# Shaping a nanobody against a CarD-like protein

The surface this nanobody is modelled to cover is a patch of helices and loops, where aromatic side chains and cysteines lie among polar and charged ones. It belongs to a CarD-like/TRCF RNAP-interacting domain-containing protein from Lachnospiraceae.

The target sequence, which may be one domain of that protein: MKTYHIGEKVVHCPEGVCEVEDICQIEMNKIKKYYYRLKPIQSNVKVVYIPIDKIEMHVRPLKTKQELEKIFCIEPEEQLICYRNPQKRMDIQNQAVREDDAVMLIQLIKMYRRKRQKNHISLGDARWLKEAECYLFSEMSEVLECDYNFLLQCAQYNQKIECA

The starting nanobody: DVQLVESGGGLVQPGGSLRLSCAASESNLSDYVMAWYRQGPGEQRELVAVIFSSGLTIYADSVKGRFTISRDNAKNMVYLLMSNLRPEDTAVYYCNRDDEPPWGQGTQVTVSS

The predicted pose of the binder on its target:
């Protein structure tokens, strides 16, 4: 059973990096249970409560610097095409977040940010993009010790990246 | 409060080379993501190259293959080696951490025959 300590950083799906703010007892319907109280560091959500016995279903440890740098280098493949059907597109996008598919996430984020520089994107795609950025790039910012918005700016440059 | 000082600019002919330097007086650059930017006449400042603490590098398409960003942690320096310079590389070059103020004075690179 994985336990987390107050002050520890974790990754919540879908709110991104959170700090463990407290471990507290909450009574609901005369049942007392222990919860982690998590504070997302980049999201507009102020607090997330997760029962201690469910914590592994909702959070994971941060990835390593090496893993995140490898992910950051990934460029969108040509066949990574935005489907015309909005529901199919949204299903694929939501699955990427739900399953922590970082390879798909970074490709979609780069594609949408670069497309938005030249054209409008749908409101649904823009909303998803903001959530996906928060999820993946809050973790990158924390682990790489680099500003969140700076990393997003780097991702939108149309360049061939040389990774060592 | 980190002060960054750019140097190494000058006037060169097309096809020439220059090495720009970025120095910090009060903090250890080796722990940070560092970047070079440039601003041409009448243009907005644009990102040129980035170096991560791990040594990972990123380049803008316009300079890929011609420019090399590097760091020397022993000297607390970040460099930009510019090769095969073109007139469109003429700009003031800036070094910074996170696209955050304050910006230094920069170093002028002029590529002209």
């Amino acid at each position: 059973m994985k336990t987390y300590h107050i002050g520890e950083k974790v990754v919540h799906c879908p709110e991104g990096v959170c700090e463990v703010e407290d471990i507290c007892q909450i009574e609901m319907n005369k049942i007392k249970k222990y919860y982690y109280r998590l504070k997302p560091i980049q999201s507009n959500v102020k607090v997330v409560y997760i029962p201690i016995d469910k914590i592994e279903m909702h959070v994971r440890p941060l990835k390593t610097k090496q893993e995140l740098e490898k992910i950051f280098c990934i460029e969108p493949e040509e066949q990574l095409i935005c489907y015309r059907n909005p529901q199919k597109r949204m299903d694929i996008q939501n699955q990427a977040v739900r399953e922590d598919d970082a390879v798909m996430l970074i490709q979609l984020i780069k594609m949408y940010r670069r497309k938005r520089q030249k054209n409008h994107i749908s409101l649904g795609d823009a909303r998803w993009l903001k959530e996906a950025e928060c999820y993946l790039f809050s973790e990158m910012s924390e682990v790489l010790e680099c500003d969140y918005n700076f990393l997003l700016q780097c991702a939108q440059y149309n360049q061939k990246i040389e990774c060592a | 409060d980190v002060q960054l000082v750019e140097s190494g600019g000058g006037l060169v002919q097309p096809g020439g080379s220059l090495r720009l330097s970025c120095a910090a007086s009060e903090s250890n650059l080796s722990d940070y993501v560092m970047a070079w930017y440039r601003q041409g006449p009448g243009e907005q400042r644009e990102l040129v190259a980035v170096i991560f603490s791990s040594g990972l590098t990123i380049y803008a398409d316009s300079v890929k293959g011609r420019f090399t960003i590097s760091r020397d942690n022993a000297k607390n320096m970040v460099y930009l080696l510019m090769s095969n310079l073109r007139p469109e590389d003429t700009a003031v070059y800036y070094c910074n951490r996170d696209d955050e103020p304050p910006w230094g004075q920069g170093t002028q690179v002029t590529v002209s025959s």

Every structure here is computed, and every outcome is inferred from those models without any measurement. Residues are numbered sequentially along each chain, not by an antibody scheme. Each variant carries one mutation in a binding loop of the nanobody (CDR1, CDR2 or CDR3) and is compared with the template, the best design so far.

1. Problem: What does proline in place of Val33 do in CDR1? Solution: It comes out behind in the prediction. Neither this variant nor the starting design has a reliable placement on the target, so contacts cannot explain the result. Proline restricts the backbone and removes an amide hydrogen, which may suit this position poorly.

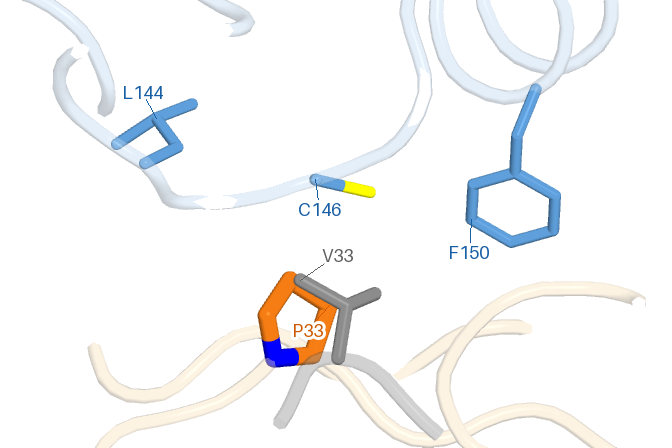
Proline in place of Val33, with the old side chain gray, the new one orange, and target Leu144, Cys146 and Phe150 blue. Throughout, dashed lines are the polar contacts of just the one model drawn; some don't hold up in repeat predictions, and the text doesn't count them.

2. Problem: How does asparagine in place of Leu56 fare in CDR2? Solution: The mutation is predicted to be neutral, and the template stays. The binder's position is uncertain with either the hydrophobic leucine or the polar amide.

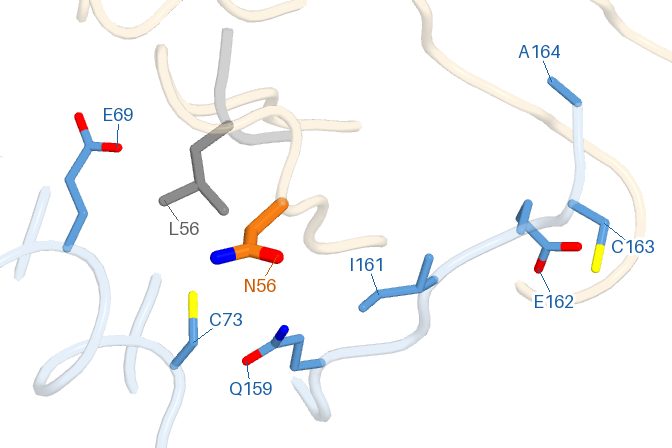
Asparagine in place of Leu56, with target residues including Glu69, Cys73 and Gln159.

3. Problem: What follows from aspartate in place of Arg97 in CDR3? Solution: This charge reversal is predicted to be deleterious. With no dependable model of either complex, the loss cannot be traced to a contact.

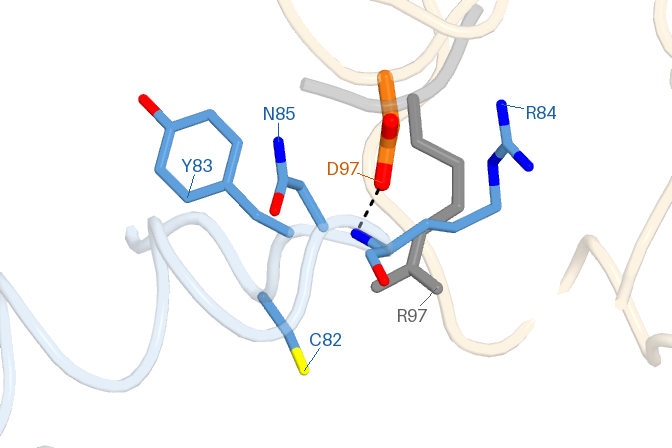
Aspartate in place of Arg97, with the old binder overlaid on the new pose near target Cys82, Tyr83, Arg84 and Asn85.

4. Problem: What about asparagine in place of Ser54 in CDR2? Solution: The prediction puts it behind the template. Asparagine is a larger hydrogen-bonding residue than serine, but neither design settles clearly enough to show why that matters.

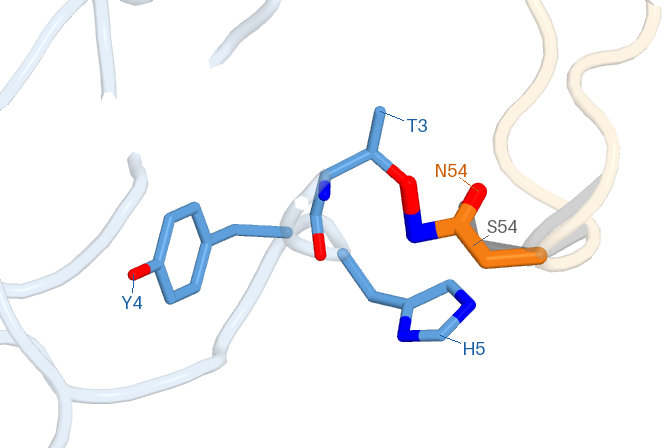
Asparagine in place of Ser54, with the old binder overlaid on the new pose near target Thr3, Tyr4 and His5.

5. Problem: How does CDR1 take tyrosine in place of Ala35? Solution: The predicted effect is deleterious, so the starting design remains the template. A large ring might crowd a space that fits a methyl group, though the uncertain placement leaves this a guess.

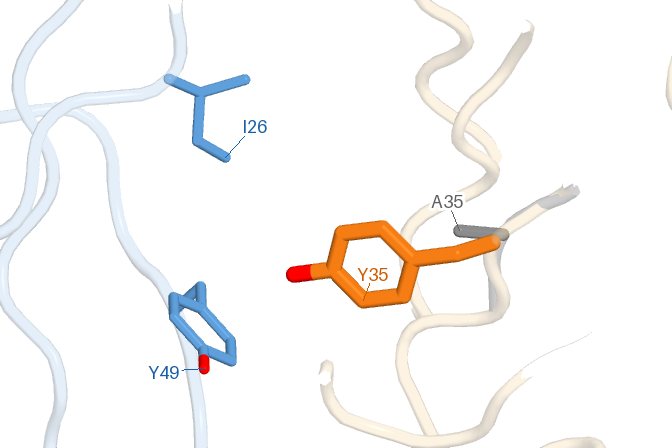
Tyrosine in place of Ala35, with the old binder overlaid on the new pose near target Ile26 and Tyr49.

6. Problem: What happens with phenylalanine in place of Leu56 in CDR2? Solution: It comes out ahead in the prediction and becomes the template. The binder now has a credible placement, with the new ring against target Phe72 and Cys73. Since leucine and asparagine fare alike here, the advantage probably comes from a broad aromatic face more than from hydrophobicity alone.

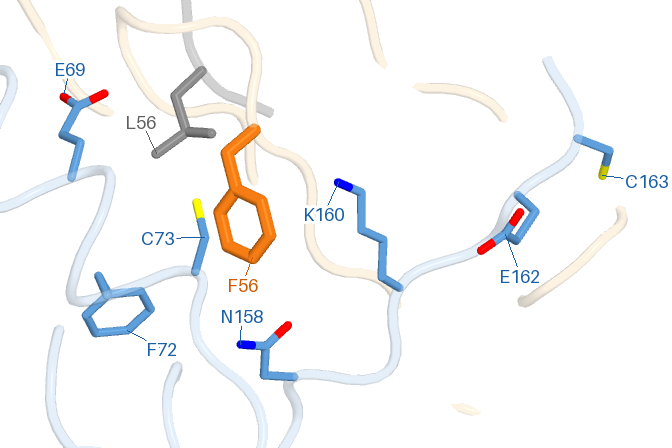
Phenylalanine in place of Leu56, with target residues including Glu69, Phe72 and Cys73.

7. Problem: Next door in CDR2, what does isoleucine in place of Thr57 do? Solution: It is predicted to be deleterious and is dropped. Threonine has no consistent contact with the target, yet with isoleucine the placement becomes uncertain again. An indirect effect on loop shape is possible.

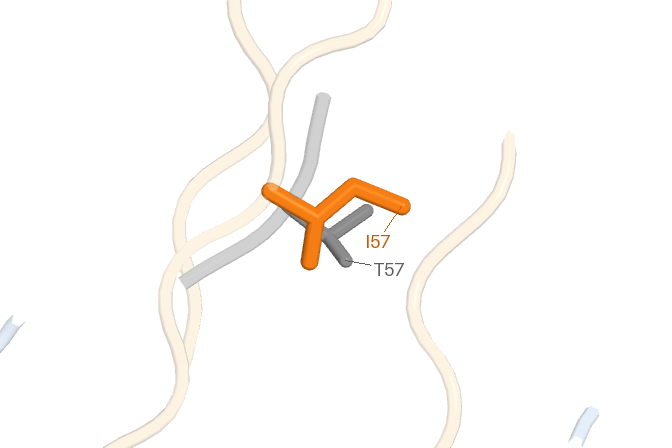
Isoleucine in place of Thr57, overlaid on the earlier design's pose, with no target residue near enough to draw.

8. Problem: What is the effect of glycine in place of Asp98 in CDR3? Solution: The variant comes out far ahead in the prediction and is the new template. Aspartate lies against target Asp147 and Phe150, whereas glycine forms a backbone-to-backbone hydrogen bond with Asp147. Binder Val33 gains contact with target Phe150, and binder Leu47 with target Gln153, while binder Asp99 comes near the like charge of Asp147. Shedding an acidic side chain and freeing the backbone plausibly lets the loop approach this acidic spot.

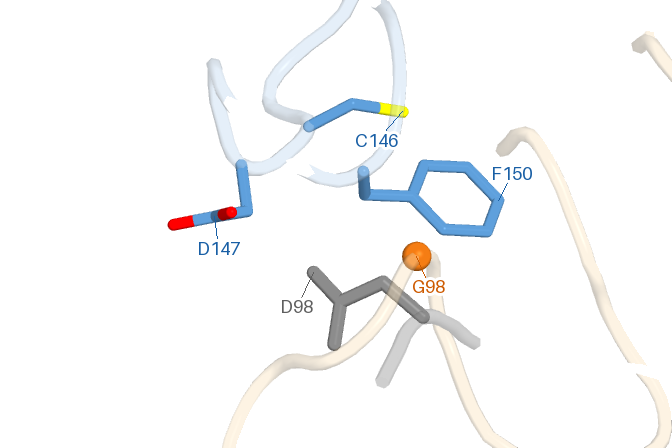
Glycine in place of Asp98, with target Cys146, Asp147 and Phe150.

9. Problem: How does alanine in place of Val33 fare in CDR1? Solution: It is predicted to be strongly deleterious. Valine rests against target Cys146 and Phe150, which the shorter alanine only grazes. The lost hydrophobic packing likely explains the drop, and a new contact between binder Phe52 and target Leu151 does not make up for it.

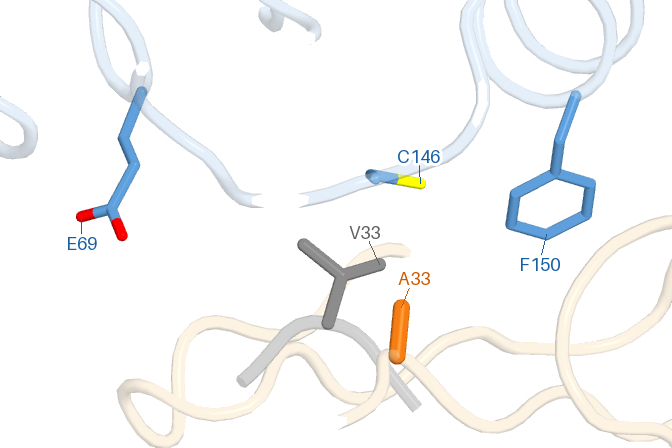
Alanine in place of Val33, with target Glu69, Cys146 and Phe150.

10. Problem: What does tyrosine in place of Ile58 do in CDR2? Solution: This variant falls behind in the prediction. Isoleucine nestles against target Cys154, Tyr157 and Gln159. Tyrosine keeps Gln159, reaches target Phe72 and hydrogen-bonds to target Glu75 and Lys110, while binder Leu47 picks up Tyr157. Polar groups must give up water to pair, so the new bonds may not repay the loss of isoleucine's fit.

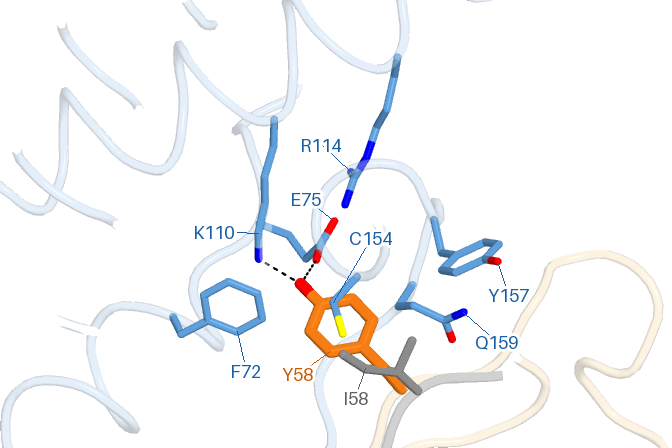
Tyrosine in place of Ile58, with target residues including Phe72, Glu75, Lys110, Cys154, Tyr157 and Gln159.

11. Problem: What comes of glycine in place of Asp99 in CDR3? Solution: The mutation is predicted to be beneficial and joins the template. Aspartate touches target Phe150 but holds its negative charge near target Asp147, while glycine hardly meets either. Binder Glu100 now reaches target Cys146 and Asp147, although binder Leu47 loses target Gln153. Relief of charge repulsion is a likely reason for the gain.

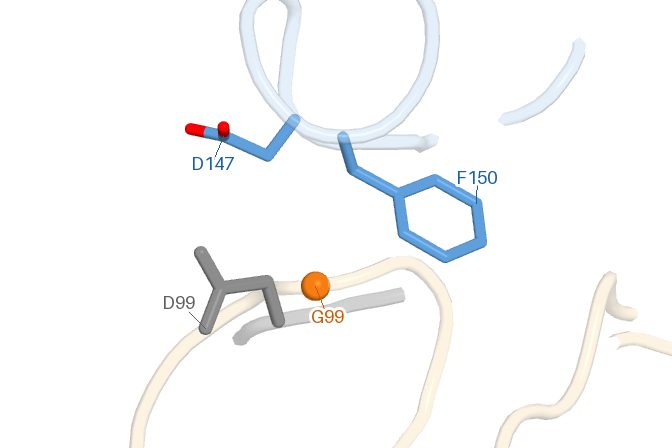
Glycine in place of Asp99, with target Asp147 and Phe150.

12. Problem: And lysine in place of Glu100, one step along CDR3? Solution: It comes out level in the prediction and is not kept. Glutamate contacts target Cys146 and Asp147, hydrogen-bonding to the latter's backbone despite their like charges. Lysine lies along target Glu145, Cys146 and Asp147 without that bond, and binder Tyr32 loses Glu145. The more suitable charge and the lost contacts may cancel.

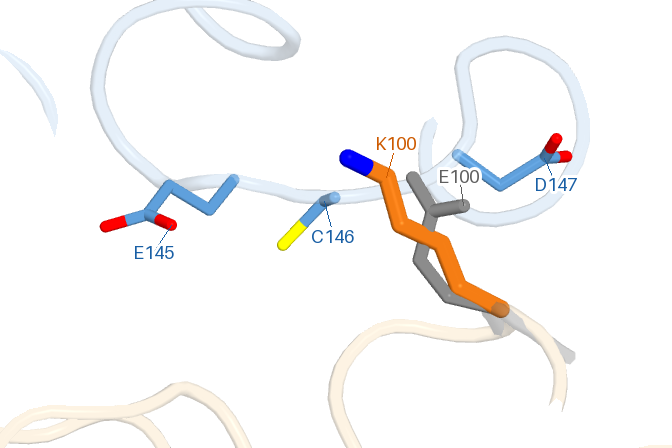
Lysine in place of Glu100, with target Glu145, Cys146 and Asp147.

13. Problem: How does CDR1 respond to serine in place of Tyr32? Solution: The predicted effect is neutral, leaving the template unchanged. Tyrosine leans on target Glu145, whereas serine finds no lasting partner. Elsewhere, binder Lys64 gains contact with target Gln159. The ring's contact appears dispensable.

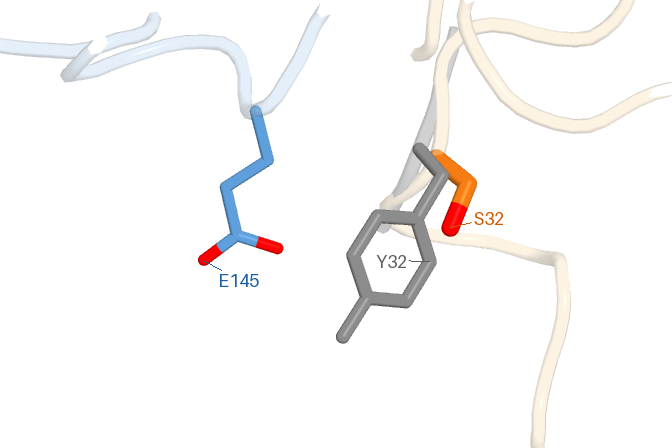
Serine in place of Tyr32, with target Glu145.

14. Problem: What does glutamate in place of Gly99 do in CDR3? Solution: It comes out behind in the prediction. Unlike glycine, it sits firmly against target Phe150, but it returns a negative charge to the vicinity of target Asp147. Binder Glu100 escapes its own repulsion with Asp147, yet loses its bond to that backbone and its contact with target Cys146. Both acids trail glycine here, which points to charge.

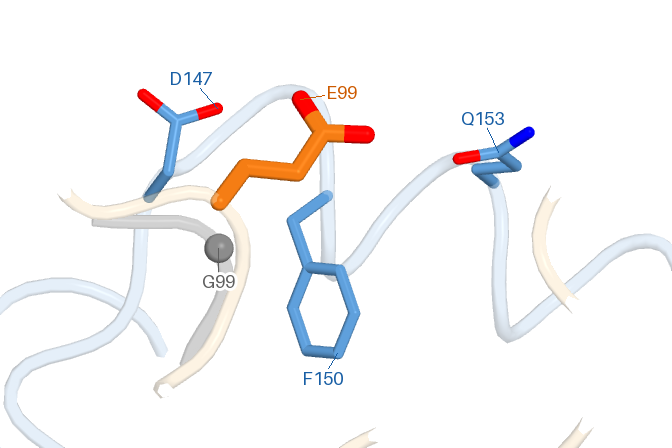
Glutamate in place of Gly99, with target Asp147, Phe150 and Gln153.

15. Problem: What about arginine in place of Gly99? Solution: It is predicted to be neutral, so glycine stays. Arginine reaches target Cys146 and Asp147 and hydrogen-bonds to the backbone of target Glu145. Among other shifts, binder Tyr37 gains a hydrogen bond to target Gln153, while binder Leu47 loses target Phe150. A large residue evidently fits, suggesting that the acids suffer from their charge more than their size.

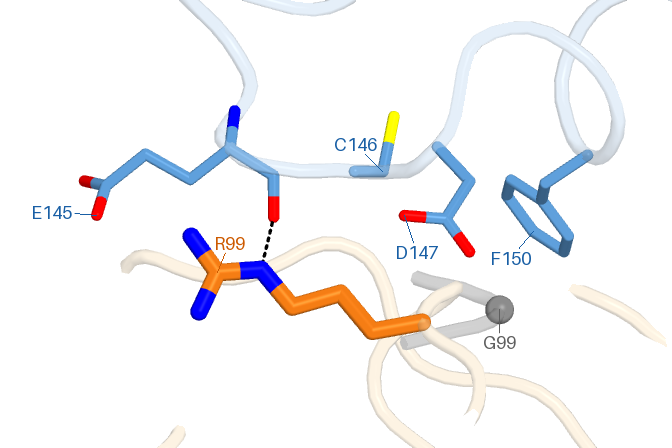
Arginine in place of Gly99, with target Glu145, Cys146, Asp147 and Phe150.

16. Problem: How does isoleucine in place of Glu100 fare in CDR3? Solution: The prediction puts it about even with the template, which is retained. Isoleucine still touches target Cys146 and Asp147, but the hydrogen bond and the repulsion both disappear, perhaps offsetting each other. Binder Tyr32 again loses target Glu145.

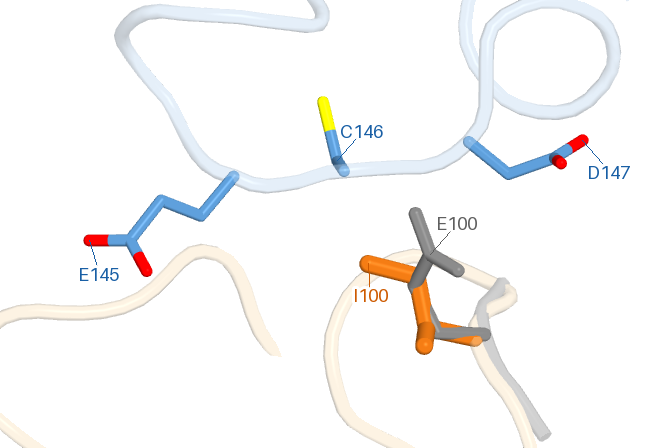
Isoleucine in place of Glu100, with target Glu145, Cys146 and Asp147.

17. Problem: What happens with leucine in place of Ser53 in CDR2? Solution: This mutation is predicted to be neutral and is not carried forward. Serine hydrogen-bonds to target Glu69 through both backbone and side chain. Leucine keeps the backbone bond and trades the other for packing against target Lys65 and Glu69, apparently an even exchange.

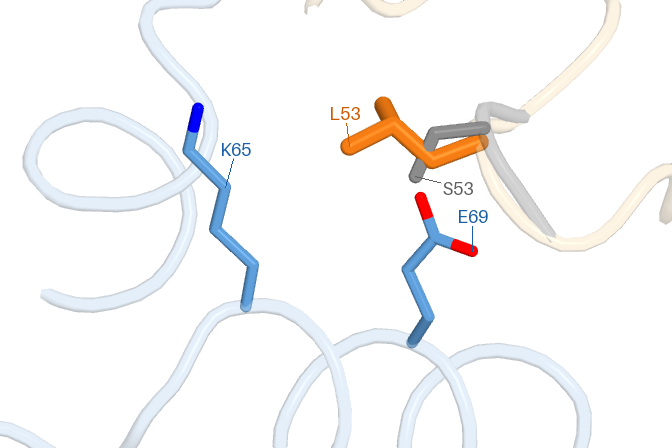
Leucine in place of Ser53, with target Lys65 and Glu69.

The best design overall is variant 11, with phenylalanine in place of Leu56 and glycine in place of both Asp98 and Asp99. It comes out far ahead of the start in the prediction, and its interface is modelled with confidence.

Its sequence: DVQLVESGGGLVQPGGSLRLSCAASESNLSDYVMAWYRQGPGEQRELVAVIFSSGFTIYADSVKGRFTISRDNAKNMVYLLMSNLRPEDTAVYYCNRGGEPPWGQGTQVTVSS

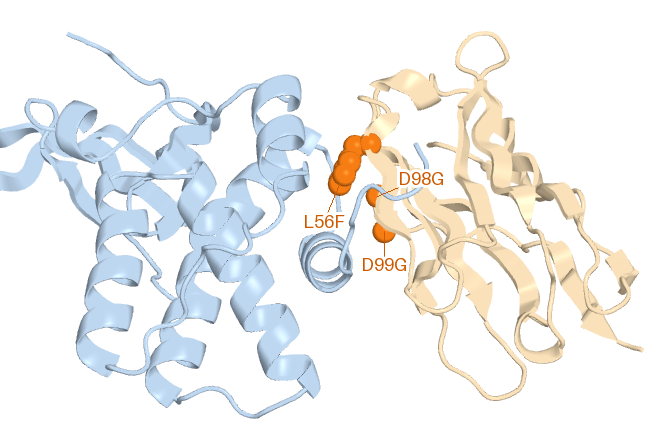
The final complex, with the target pale blue, the binder pale orange and the side chains that differ from the start as orange spheres.

What does this target want from a binder? The predictions favor hydrophobic cover for two helical patches. On one, binder Phe52 meets target Glu69 and Phe72, and binder Phe56 meets target Cys73, with the aromatic ring preferred over leucine or asparagine at position 56. On the other, binder Val33, Ala35, Tyr37, Leu47 and Val50 surround target Phe150. Binder Ile58 bridges the two, touching target Phe72 and Cys154. Hydrogen bonds from binder Ser53 and Ser54 to target Glu69 accompany this packing, though position 53 also accepts leucine.

Beside the target's acidic loop at Asp147, the predictions favor glycine at binder position 98, where the backbones pair, and a residue without negative charge at 99. Binder positions 32 and 100 tolerate the replacements tried. The choices to avoid are aspartate at 98, either acid at 99, alanine or proline at 33, isoleucine at 57 and tyrosine at 58. Tyrosine at 35, asparagine at 54 and aspartate at 97 are also disfavored, though they are tried only on a template whose placement is uncertain.